The target is a glyoxalase/fosfomycin resistance/dioxygenase domain-containing protein from Pseudomonadota.

Target sequence: MVALKARTWLVAQTFHATALAHGGKSEGAPGLRPHYGKDFYVAYVRDPDGNKLAAVCRGFVELQEASS

Starting antibody Fv, with each chain numbered sequentially: VH: QVQLQESGPGLVKPSQTLSLTCSFSGFSLSTDDPLIGWIRQPSGKGLEWLAHIILGDLKAYNPSLKSRLTISKDTSKNQVSLKITSVTAADTAVYFCARILDPKEAFDSWGQGTLVTVSS VL: DIQMTQSTSSLSASVGDRVTITCRASQSISNLLNWYQQKPGKAVKLLIYWASRLQSGVPSRFSGSGSGTDYTLTISSLQQEDFATYFCQQSYALPFTFGQGTKLEIK

All structures and binding changes described here are computed predictions, not laboratory measurements.

Assuming a variant is built with tryptophan in place of light Phe96, does it beat the starting design at binding the target? Most likely yes, by a wide margin. In CDR-L3, phenylalanine rests against target Leu10. Tryptophan keeps that contact and adds a hydrogen bond to target Gln13, while light Arg53 gains contact with target Glu65. The advantage probably comes from a ring that offers both a nonpolar face and an NH donor. This variant becomes the template, the best design so far, on which the next edit is made.

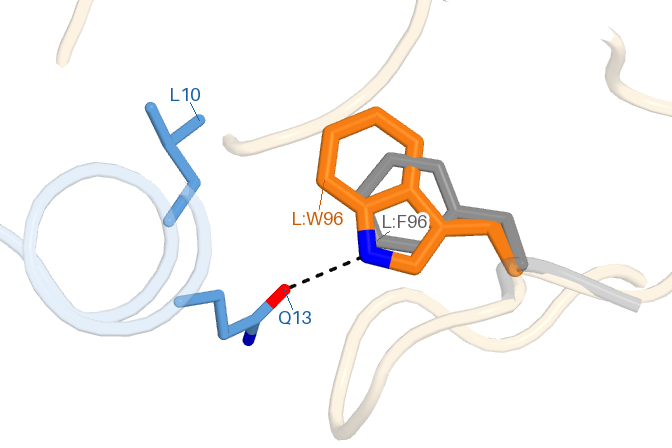
Tryptophan in place of light Phe96, with the old side chain gray, the new one orange, and target Leu10 and Gln13 blue. Here and below, any dashes link polar atoms that lie close in one sampled model; the discussion ignores those that don't recur across predictions.

Does isoleucine in place of heavy Ala60 make the template a weaker binder? Yes, it is predicted to be far weaker. This CDR-H2 alanine only grazes target Thr14 and Ala17. The variant cannot be placed reliably on the target, so its contacts are unknown, but a bulky, branched side chain may not fit where a methyl group does.

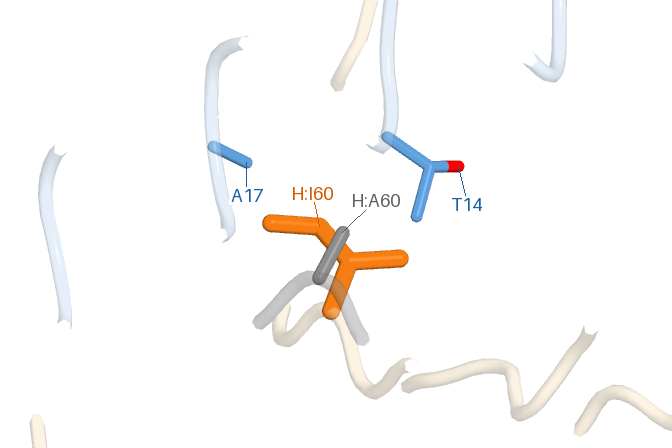
Isoleucine in place of heavy Ala60, beside target Thr14 and Ala17.

Can a variant with asparagine in place of light Tyr92 out-bind the template? No, its modelled binding falls far short. The CDR-L3 tyrosine lies against target Trp9, Leu32 and Tyr41 and hydrogen-bonds to the backbone of that leucine. Asparagine retains only the bonds from its own backbone to target Gln13 and Tyr41, and heavy Glu105 also loses some of its hold on target Thr8 and Trp9. A small amide seems unable to cover this largely nonpolar patch.

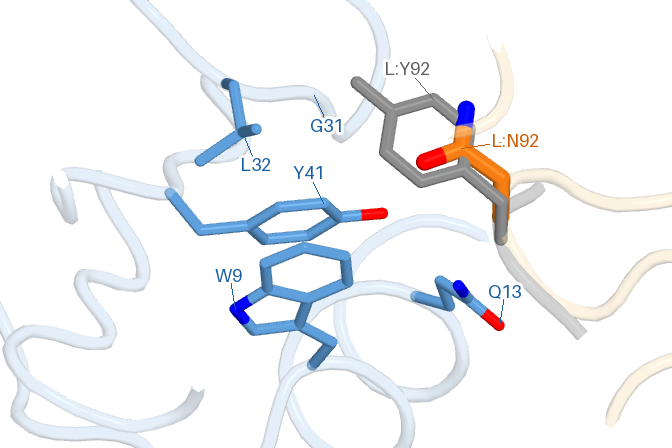
Asparagine in place of light Tyr92, among target Trp9, Gln13, Leu32 and Tyr41.

Suppose glycine is introduced in place of heavy Leu58. What happens to binding? It probably weakens. Leucine, in CDR-H2, sits against Thr14 and Thr18, one turn apart on a target helix, whereas glycine hardly reaches either. Lost packing is the likely cost, perhaps along with a looser loop.

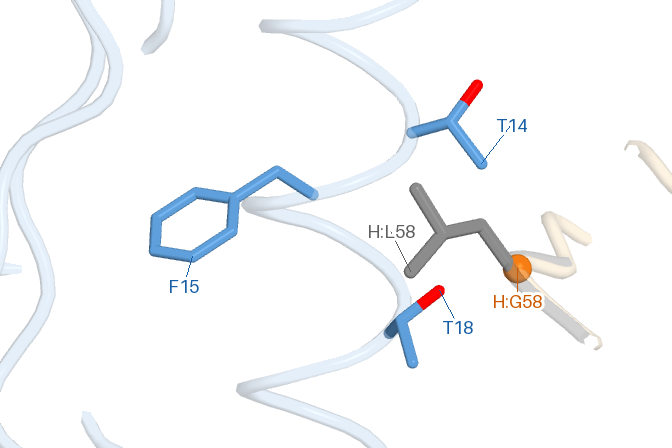
Glycine in place of heavy Leu58, near target Thr14, Phe15 and Thr18.

What does asparagine in place of heavy Lys104 do to the interaction? It is predicted to loosen it. The CDR-H3 lysine just brushes target Gln64, and asparagine makes no consistent contact. Light Arg53 also loses touch with target Glu65, but these small differences do not clearly explain the result.

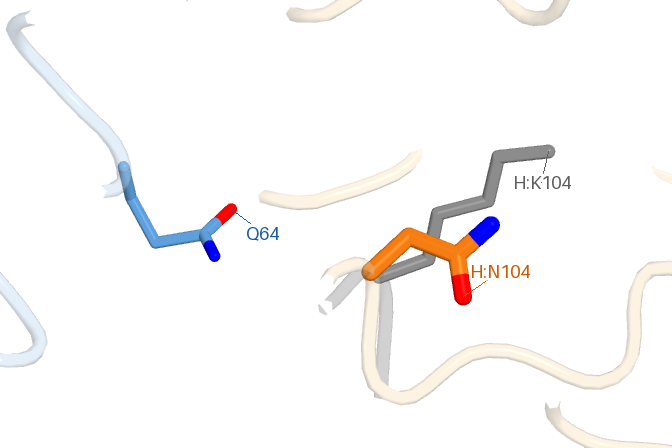
Asparagine in place of heavy Lys104, near target Gln64.

If this step puts leucine in place of light Tyr92, does the variant bind better than the template? Probably not; it is expected to fall far behind. Leucine preserves the contact with target Trp9 and both bonds made by its own backbone. It gives up the packing against target Leu32 and Tyr41 and the hydrogen bond to the target's Leu32 backbone. Taken with the asparagine result, this suggests that the site needs tyrosine's combination of reach, ring and hydroxyl.

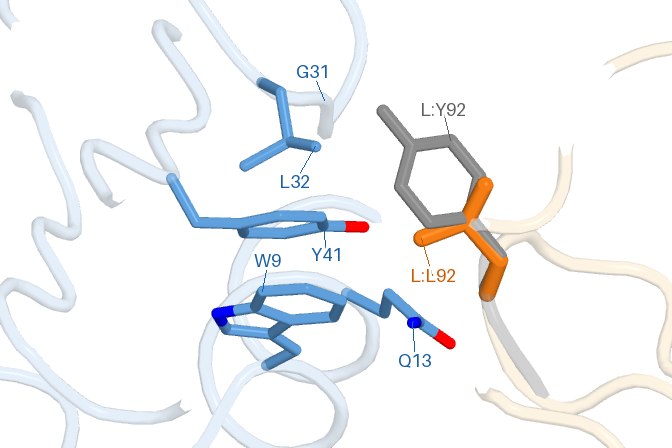
Leucine in place of light Tyr92, among target Trp9, Gln13, Leu32 and Tyr41.

Does leucine in place of light Ser30 weaken binding? Yes, computed binding is weaker. The CDR-L1 serine touches target Trp9, but leucine meets target Leu32 instead, and light Tyr92 loses both its packing and its hydrogen bond with that residue. The larger side chain appears to compete with a well-placed neighbor.

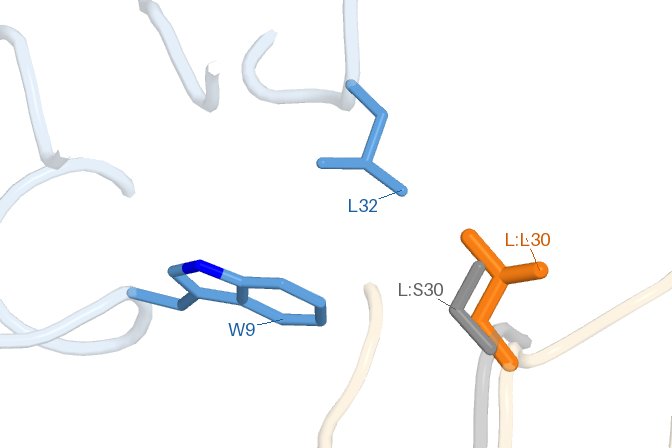
Leucine in place of light Ser30, beside target Trp9 and Leu32.

With glycine in place of heavy Lys59, can the antibody out-bind the template? No, it is predicted to fall short. This CDR-H2 position hydrogen-bonds to target Thr18 through its backbone both before and after the edit, so the contacts offer no explanation. Glycine may make the backbone more flexible and costlier to hold in its bound shape.

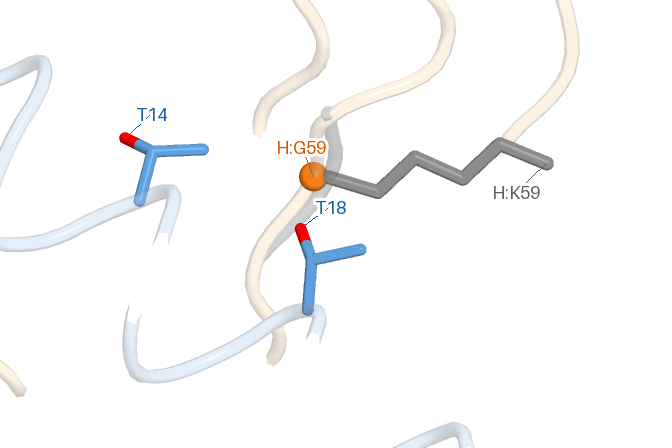
Glycine in place of heavy Lys59, near target Thr14 and Thr18.

Suppose the template has leucine in place of light Trp50. How does binding respond? It most likely weakens. The broad CDR-L2 ring spans target Trp9, Phe60, Val61 and Gln64, of which leucine keeps only Gln64. Other contacts slip too, including the backbone bond from heavy Pro103 to that glutamine. Leucine is hydrophobic, but apparently too small to bridge these two stretches of the target.

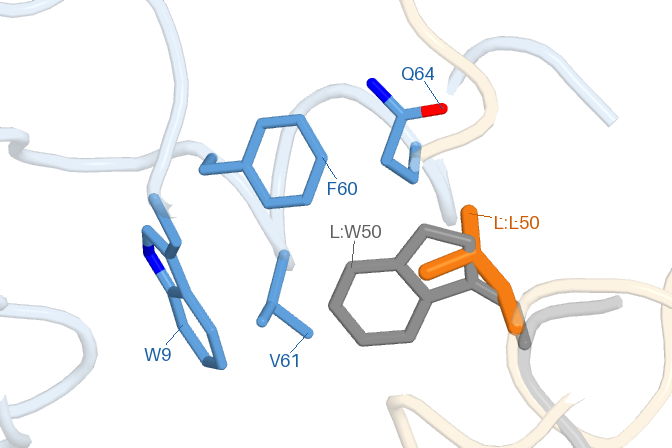
Leucine in place of light Trp50, with target Trp9, Phe60, Val61 and Gln64.

What does glutamine in place of heavy Pro103 do to the interaction? It is predicted to tighten it. In CDR-H3, glutamine keeps the backbone hydrogen bond to target Gln64 but sheds proline's packing against target Phe60 and Gln64. Elsewhere, heavy His52 and Leu55 gain contact with target Leu10 and Val11, respectively, while heavy Ile100 leaves that leucine. Light Arg53 trades its contact with target Glu65 for a bond to the backbone of target Ser67. The benefit may therefore be indirect, with removal of the rigid proline letting the loops settle differently. The edit joins the template.

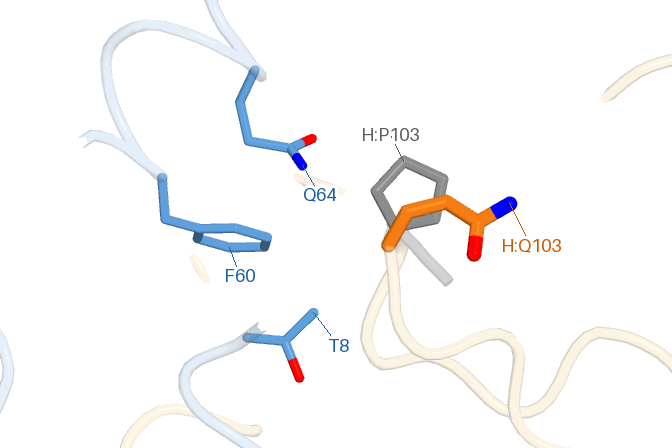
Glutamine in place of heavy Pro103, near target Thr8, Phe60 and Gln64.

Assuming proline stands in place of heavy Glu105, does the variant beat the updated template? Probably not; weaker binding is expected. This CDR-H3 glutamate hydrogen-bonds to target Thr8 and the backbone of target Trp9 and Leu10, and nestles against the latter two and target Phe60. Its carboxylate plausibly caps the exposed NH groups at the start of the target helix. Proline has no such group and makes no lasting contact.

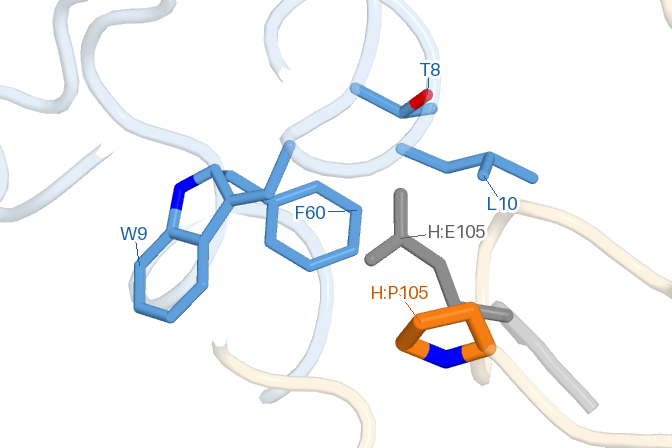
Proline in place of heavy Glu105, with target Thr8, Trp9, Leu10 and Phe60.

Does asparagine in place of heavy Leu35 make a weaker binder? Yes, much weaker in the prediction. The CDR-H1 leucine presses against target Leu10, which asparagine scarcely reaches, and heavy Glu105 loses its bond to target Thr8 and its packing against target Trp9. A polar amide is probably a poor partner for the target's nonpolar leucine.

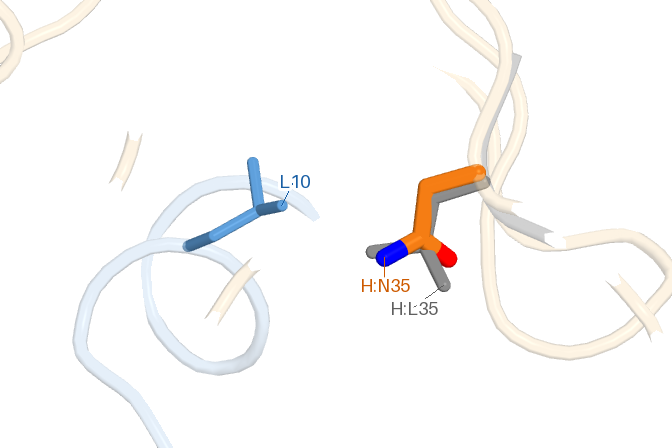
Asparagine in place of heavy Leu35, beside target Leu10.

Can a variant with valine in place of heavy Lys59 out-bind the template? No, they roughly tie in computed binding, and lysine stays. The backbone bond to target Thr18 persists, though heavy Leu55 loses contact with target Val11. Since valine is tolerated where glycine is not, a steady backbone may matter more here than lysine's charge.

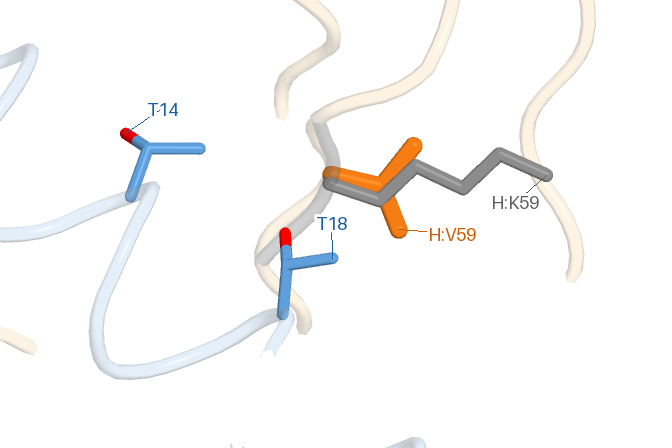
Valine in place of heavy Lys59, near target Thr14 and Thr18.

Suppose this step introduces asparagine in place of light Leu94. What becomes of binding? It probably weakens sharply. The CDR-L3 leucine leans on target Gln13, which also forms hydrogen bonds with light Ser91, Tyr92 and Trp96. Leucine may help hold that glutamine in position, but the variant yields no trustworthy bound structure against which to check the idea.

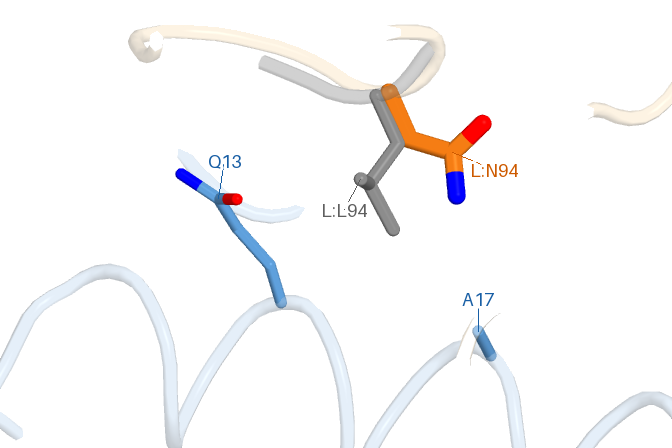
Asparagine in place of light Leu94, laid onto the earlier design's pose, with target Gln13 and Ala17.

What does leucine in place of light Tyr92 do now that the template carries heavy Gln103? It again loosens the modelled interaction greatly. Leucine still touches target Trp9 but loses the packing against target Leu32 and Tyr41 and the bond to the target's Leu32 backbone. This time heavy Glu105 also lets go of target Trp9. The altered CDR-H3 does not appear to compensate for the missing tyrosine.

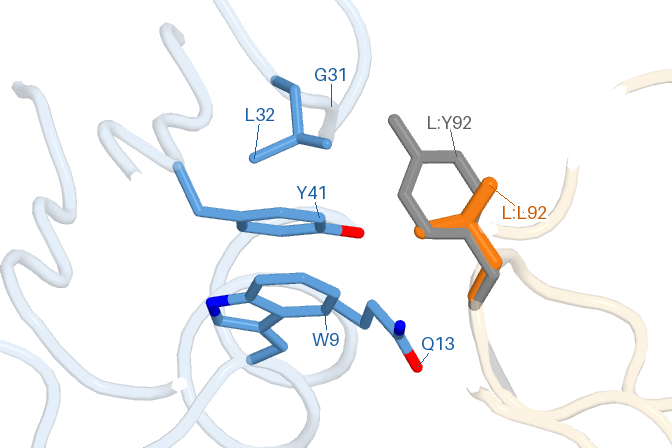
Leucine in place of light Tyr92, with target Trp9, Gln13, Leu32 and Tyr41.

Assuming a variant is built with asparagine in place of light Leu32, does it beat the template at binding? Most likely, yes. Both side chains lie against target Trp9 from CDR-L1, so the contacts do not account for the gain. An amide might suit the local surroundings better while still covering the ring. The edit is kept.

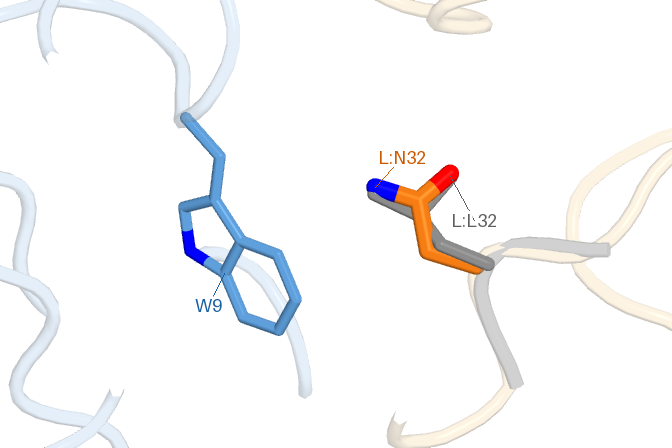
Asparagine in place of light Leu32, beside target Trp9.

The best design overall combines light Trp96, heavy Gln103 and light Asn32. It is predicted to bind far better than the starting design, and its interface is modelled with confidence.

Final sequence: VH: QVQLQESGPGLVKPSQTLSLTCSFSGFSLSTDDPLIGWIRQPSGKGLEWLAHIILGDLKAYNPSLKSRLTISKDTSKNQVSLKITSVTAADTAVYFCARILDQKEAFDSWGQGTLVTVSS VL: DIQMTQSTSSLSASVGDRVTITCRASQSISNNLNWYQQKPGKAVKLLIYWASRLQSGVPSRFSGSGSGTDYTLTISSLQQEDFATYFCQQSYALPWTFGQGTKLEIK

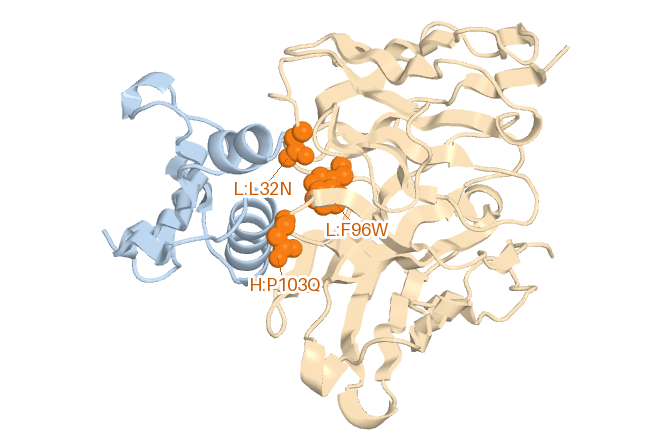
The whole final complex, with the target pale blue, the binder pale orange, and side chains that differ from the start as orange spheres.

The predictions favor a binder that surrounds the target helix running from Trp9 to Thr18 and reaches the neighboring surfaces. Large aromatics carry much of this interface: light Trp50 bridges target Trp9 and the Phe60 region, light Tyr92 covers target Trp9, Leu32 and Tyr41, and light Trp96 pairs packing against target Leu10 with a hydrogen bond to target Gln13. Heavy Glu105 supplies a carboxylate at the start of the helix, while heavy Leu35, heavy Leu58 and light Leu94 are best left nonpolar. Amides are favored at heavy 103 and light 32, for less certain reasons.

The same predictions argue against shrinking the aromatics, adding bulk at heavy Ala60 or light Ser30, and putting glycine at heavy 58 or 59, although valine is tolerated at 59. They also disfavor asparagine at heavy 104 and proline at heavy 105.